Minibinder design against a Flavobacteriaceae DUF6841 protein

The target is a DUF6841 domain-containing protein from Flavobacteriaceae, and the sequence used may be just one domain of it. Its binding site consists mostly of β-strands, with some adjoining loops.

Target sequence: MKKLILLLQFIIFLSCDSTSDLKVDNAIEQTFSNYVEYWSEGDFDKIVNEIYGVPFVLYAQEITMVMNTEKEVKDFLISAFETLDSNNYGYSIRNKWEHFKSDENLSIIEMNFTRYLKDSTIMGANQRSTSYILRKYNGNHKIIGMIPHTPISE

Starting binder, 94 residues: HHSSSSSAADAQFRAAIRQLASYSPDIDAESAERMYERFRKRYGVASAYQLIIALLEAKIAARGDDSEELAELLAELRREFARSASRDDRIARL

All structures and outcomes here are computed, so real binding may differ. Each variant changes the binder and is compared with the template, the best design up to that point.

1. A54G with A58P is expected to reduce affinity sharply. In the template's helix 3, A54 rests on target Y59, while A58 touches target L106 and hydrogen-bonds through its backbone to target R135. The variant has no reliable bound pose. Glycine and proline both tend to destabilize helices, so either could be responsible.

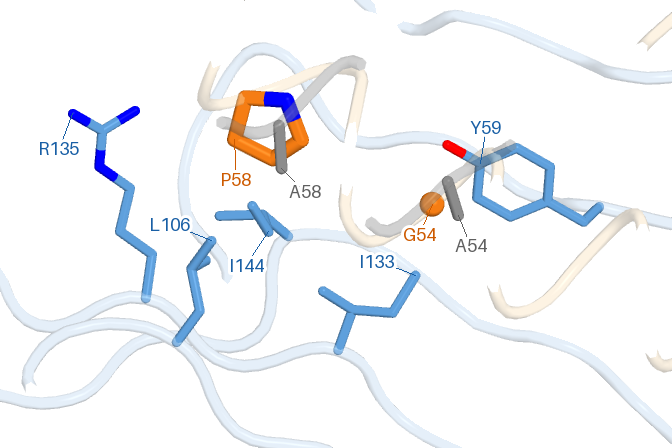
A54G and A58P near target Y59, L106 and R135, with old side chains gray, new ones orange and target residues blue. In every panel, a dashed line is a polar contact in that particular model; the description keeps to bonds found in a majority of the models.

2. S47E with Q50M leaves predicted binding essentially unchanged. In helix 3, S47 only grazes target H149, whereas E47 hydrogen-bonds to target Q61, H149 and T150. M50 still lies against target Y59 but gives up the glutamine's bonds to the backbone of target Y59 and A60. Gains and losses may cancel.

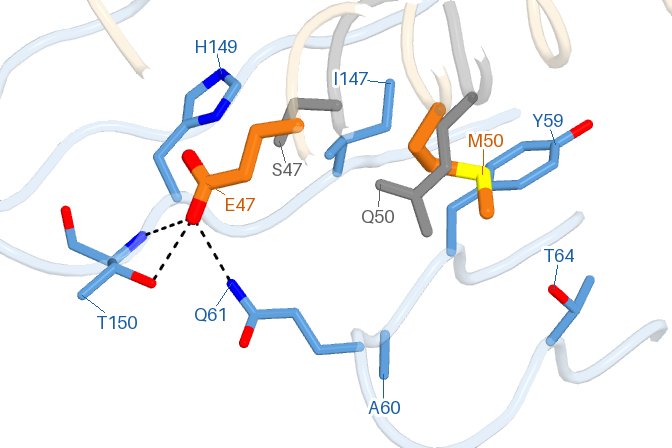
S47E and Q50M with target Y59, A60, Q61, H149 and T150.

3. S47R underperforms in silico. The arginine reaches target Q61 and the backbone of target P148, but the binder shifts. Binder S24 and I27 leave the target's S102–D103 stretch, and binder F39 leaves target H149. The long, positive side chain may fit only at the expense of these contacts.

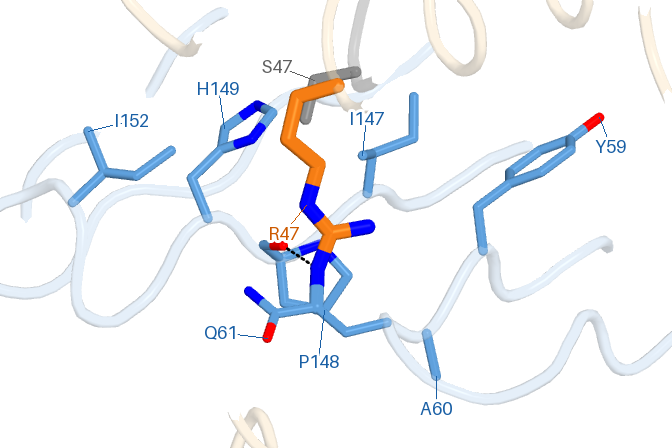
S47R with target Q61, P148 and H149.

4. With D26N and R34K, predicted affinity is lower. N26 removes a loop charge that sat near the similarly charged target E104, but forms no lasting contact. Position 34, in helix 2, has none before or after. The pose moves, and binder S24, I27 and F39 each lose a contact, for no evident reason.

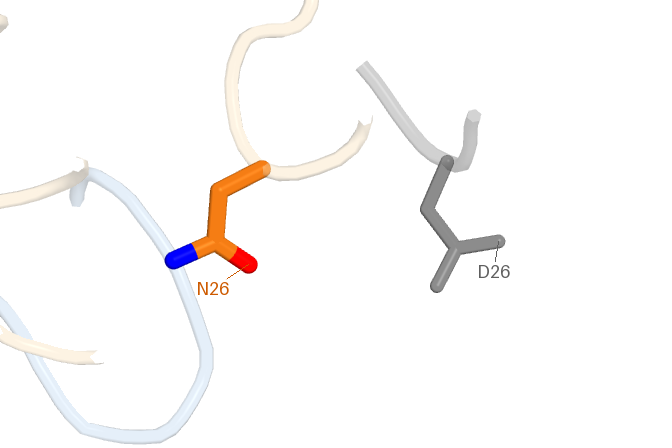
D26N, with the old binder laid onto the new pose and no target residue near enough to draw.

5. A54M makes no appreciable difference to predicted affinity. Alanine touches target Y59, and methionine extends further to target I133, G145, M146 and I147, while binder S24 loses target D103. There appears to be room for a larger hydrophobic side chain, but filling it brings no net gain.

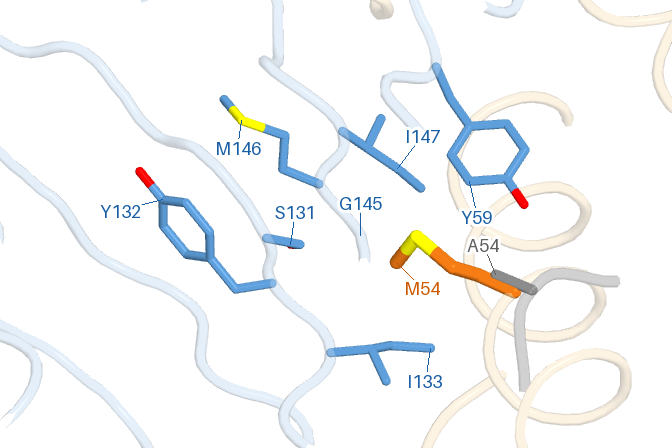
A54M with target Y59, I133, G145, M146 and I147.

6. Predicted binding is reduced by R90E. This charge reversal in helix 4 trades a faint contact with target T150 for packing against target A60 and I63. The binder moves, losing contacts with target S102, D103 and H149, which may outweigh the new packing.

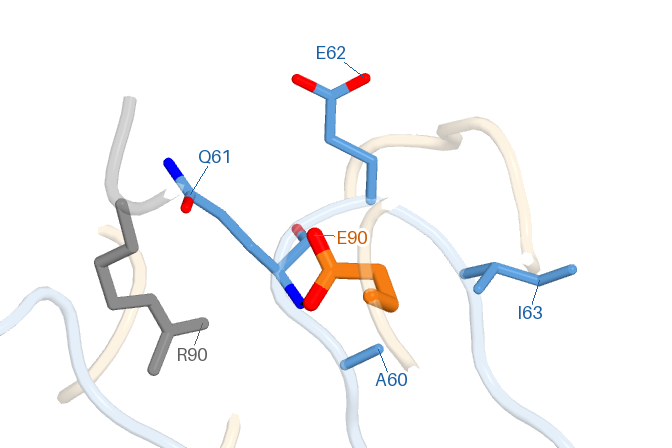
R90E near target A60 and I63, with the old binder laid onto the new pose.

7. Y43F is expected to reduce affinity. In helix 2, Y43 hydrogen-bonds to target E110 and S129. Phenylalanine still lies against target E110 and H149, but without the hydroxyl it forms neither bond, and the pose shifts. The hydroxyl probably helps position the helix on this polar patch.

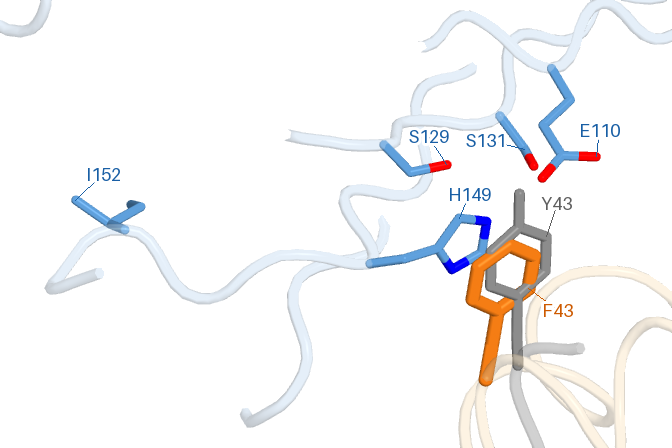
Y43F with target E110, S129 and H149.

8. A46F outperforms in silico and becomes the template. Neither side chain at this helix 3 position makes a stable target contact. Elsewhere, binder F39, L51 and L55 gain packing on target I108, S131 and S102, respectively, while contacts of binder S24, I27 and F39 are lost. The benefit may be indirect, through how the helices sit.

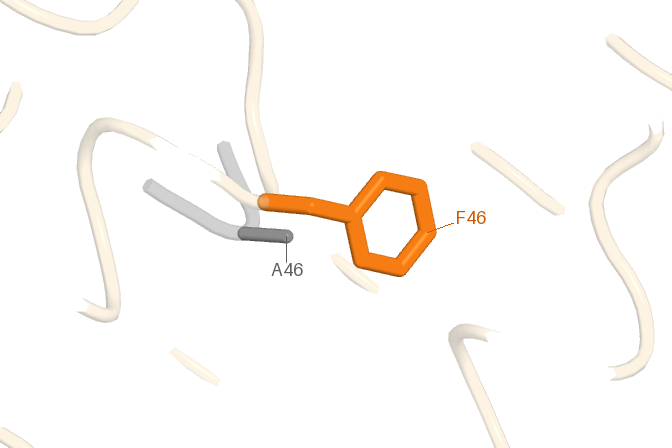
A46F, with no target residue near enough to draw.

9. For R38E with R42K, predicted affinity is about the same. In the current template's helix 2, R38 rests on target F100, and R42 forms salt bridges with target E98 and E110. K42 keeps the bridge to E110, while E38 puts a negative charge near both glutamates. The contacts do not explain why this likely repulsion is tolerated.

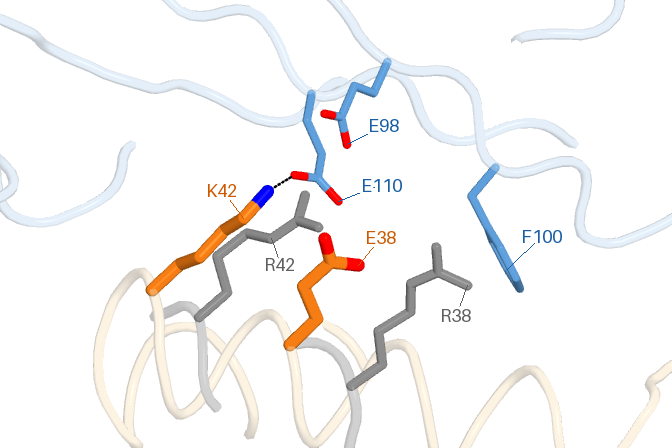
R38E and R42K with target E98, F100 and E110.

10. Q50E with R90K underperforms heavily in silico. Q50 lies on target Y59 and hydrogen-bonds to the backbone of target A60, but E50 hardly reaches Y59. Binder A54 and L55 also lose target I133. Position 90 has no persistent contact either way, so a charge beside the Y59 ring is the likelier cause, though it is not tested alone.

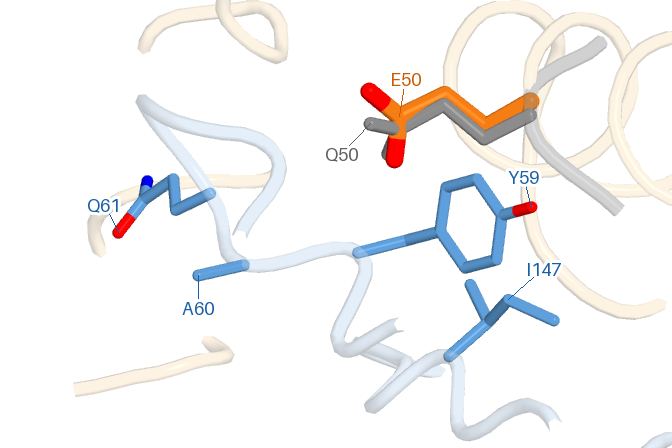
Q50E with target Y59, A60, Q61 and I147.

11. P25S with D26V is expected to enhance affinity, and both changes are kept. Neither old loop residue holds the target in the template. Now V26 packs against target K101 and D103, and S25 brushes D103. The pose adjusts, with binder S24 bonding to the backbone of target S102 and binder I27 meeting target F100 and S102. A more flexible, less acidic loop may settle more easily on this edge.

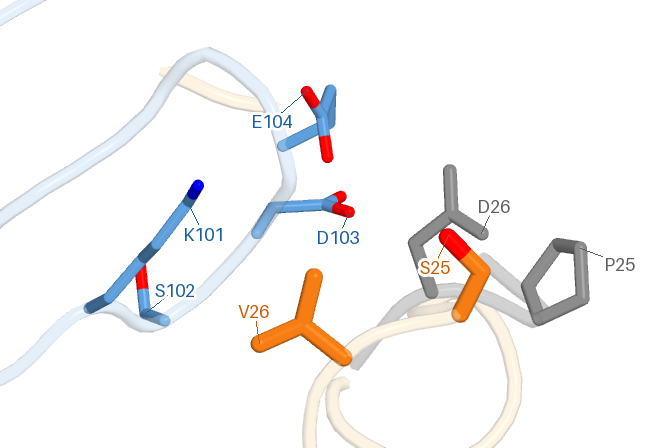
P25S and D26V near target K101, S102, D103 and E104, with the old binder laid onto the new pose.

12. With F39E and E57I, predicted affinity is far lower. F39, in helix 2, covers target E110, S131 and H149, and E57, in helix 3, hydrogen-bonds to target Y59. No dependable pose emerges for the variant. Placing an acid against E110 and losing the Y59 bond are both plausible causes.

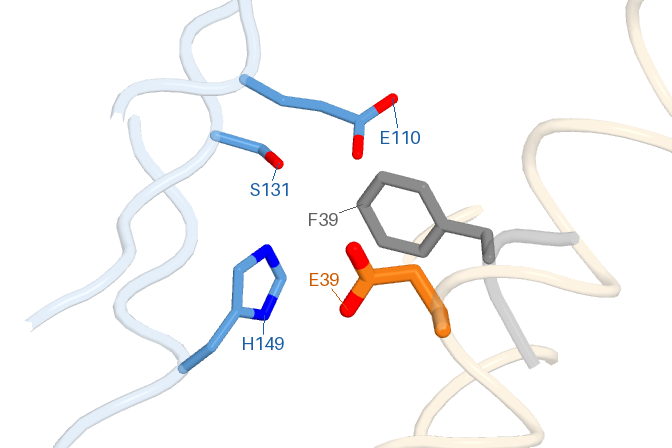
F39E near target E110, S131 and H149, with the variant laid onto the earlier design's pose.

13. Y43V reduces predicted binding. Valine still touches target H149 but loses the tyrosine's hydrogen bond and packing with target E110. Nearby, binder R38 loses its salt bridge to E110, and binder F39 leaves target S131 and H149. Together with Y43F, this suggests that the site favors a side chain long and polar enough to bond to E110.

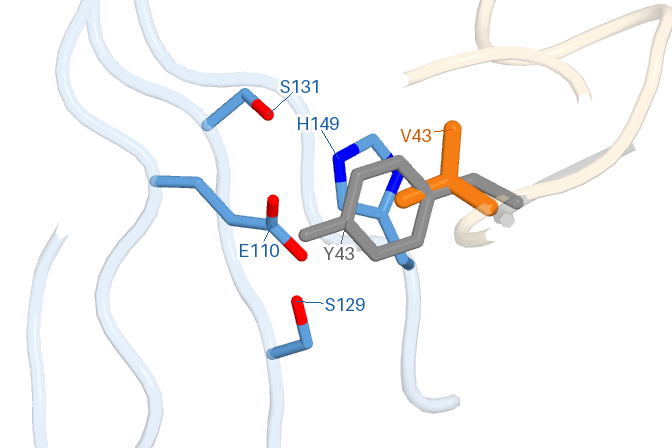
Y43V with target E110, S129, S131 and H149.

14. R38K with A58G is expected to reduce affinity greatly. K38 keeps the salt bridge to target E98 but not to E110. G58 nearly loses target L106 and no longer bonds to target R135, and binder S24 and V26 lose their contacts. Since an earlier template tolerated even glutamate at 38, alongside R42K, the glycine is the stronger suspect.

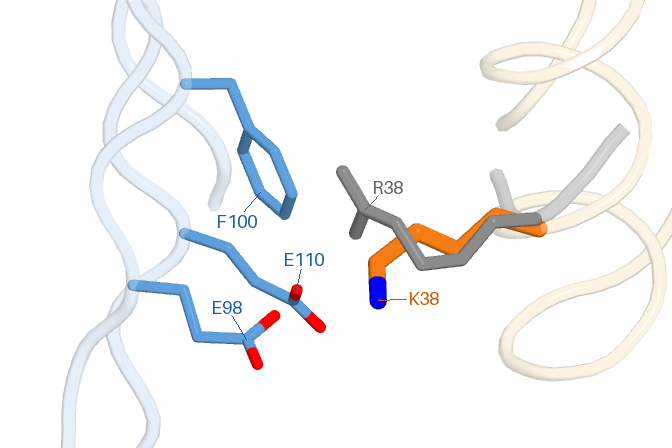
R38K with target E98, F100 and E110.

15. Predicted binding is much reduced by F39L with A61Y. Leucine only skims target E110, where phenylalanine spanned target E110, S131 and H149. Position 61, in helix 3, grazes target R135 with either side chain. Binder S24 and V26 again lose their contacts. Loss of the broad ring may explain the result, though the bulky tyrosine could contribute.

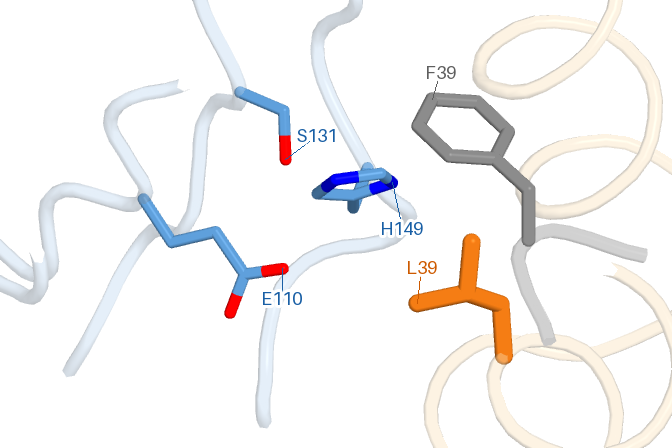
F39L with target E110, S131 and H149.

16. Q50L with A62E gives higher predicted affinity and becomes the template. L50 gives up hydrogen bonds to the target backbone and packs on target Y59 and Q61. Binder F46 now meets Q61 too, and the backbone of binder S25 bonds to target D103. E62, in helix 3, swaps a faint contact with target R135 for a position near the acidic D103. That looks unfavorable, so nonpolar packing at 50 is the more plausible source of the gain.

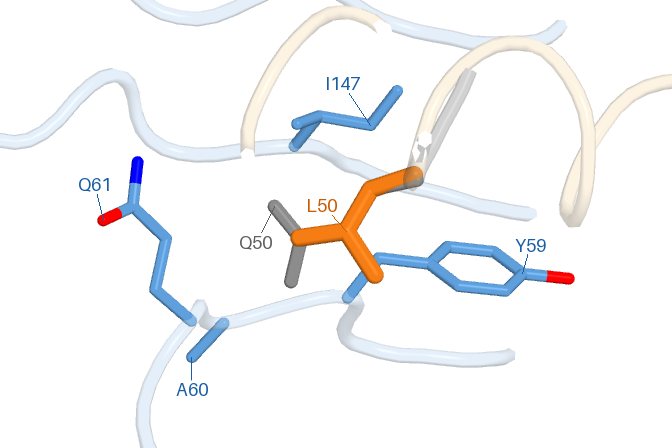
Q50L with target Y59, A60, Q61 and I147.

17. K59M with F81Y leaves predicted binding about level. In helix 3, M59 trades a salt bridge with target D103 for packing on target L106. In helix 4, Y81 turns a marginal contact with target Q61 into packing and a bond to its backbone. Binder E62 also bonds to target N105. These gains may simply offset the lost bridge.

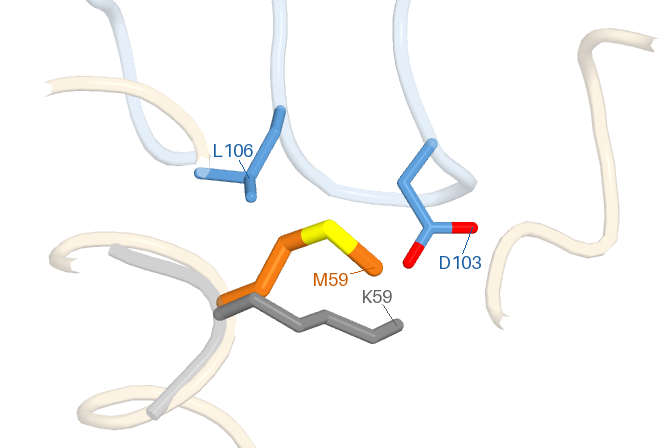
K59M with target D103 and L106.

18. L50V with L51F underperforms by a wide margin in silico. V50 keeps target Y59 but exchanges Q61 for I147. F51 keeps target I108 but loses I147, which leucine also reached. Binder S25, S47 and A54 lose contacts with target D103, Q61 and I133, respectively. Either a β-branched valine or a bulky ring could unseat helix 3.

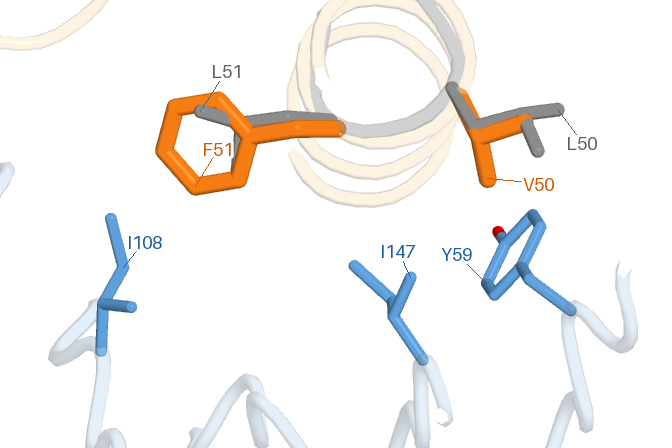
L50V and L51F near target Y59, I108 and I147, with the old binder laid onto the new pose.

The best design is variant 16, which carries P25S, D26V, A46F, Q50L and A62E. Its predicted affinity is far higher than that of the starting binder, and its interface is modelled with confidence.

Final sequence: HHSSSSSAADAQFRAAIRQLASYSSVIDAESAERMYERFRKRYGVFSAYLLIIALLEAKIAERGDDSEELAELLAELRREFARSASRDDRIARL

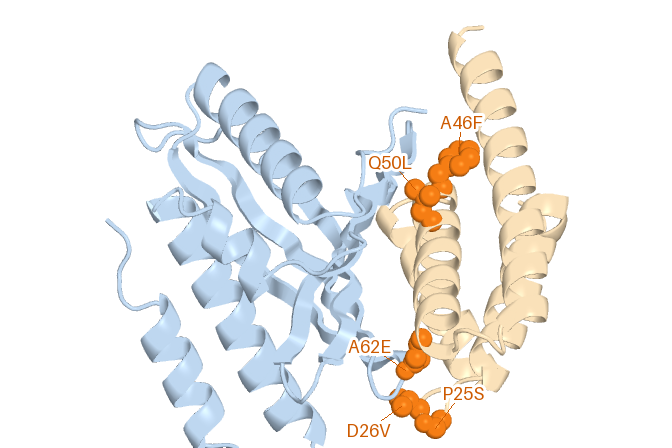
The final complex, with the target pale blue, the binder pale orange and side chains that differ from the start as orange spheres.

The predictions favor a binder whose helix 3 lays nonpolar side chains over target Y59, L106, I108, I133 and I147. This means leucines at 50, 51 and 55, alanine at 58, and alanine or methionine at 54, with E57 bonding to Y59. Phenylalanine at 46 helps, perhaps indirectly.

On helix 2, they favor phenylalanine at 39 over target E110, S131 and H149, and tyrosine at 43 to bond to E110. A basic residue at 42 pairs with the target's glutamates, while the charge at 38 seems less important. The binder's loop does best with S25 and V26 against target K101 and D103.

The predictions argue against replacing Y43, adding arginine at 47 or placing glutamate at 90. On the weaker evidence of paired changes, they also disfavor glycine or proline at 54 and 58, smaller or acidic residues at 39, glutamate at 50, and valine at 50 together with phenylalanine at 51.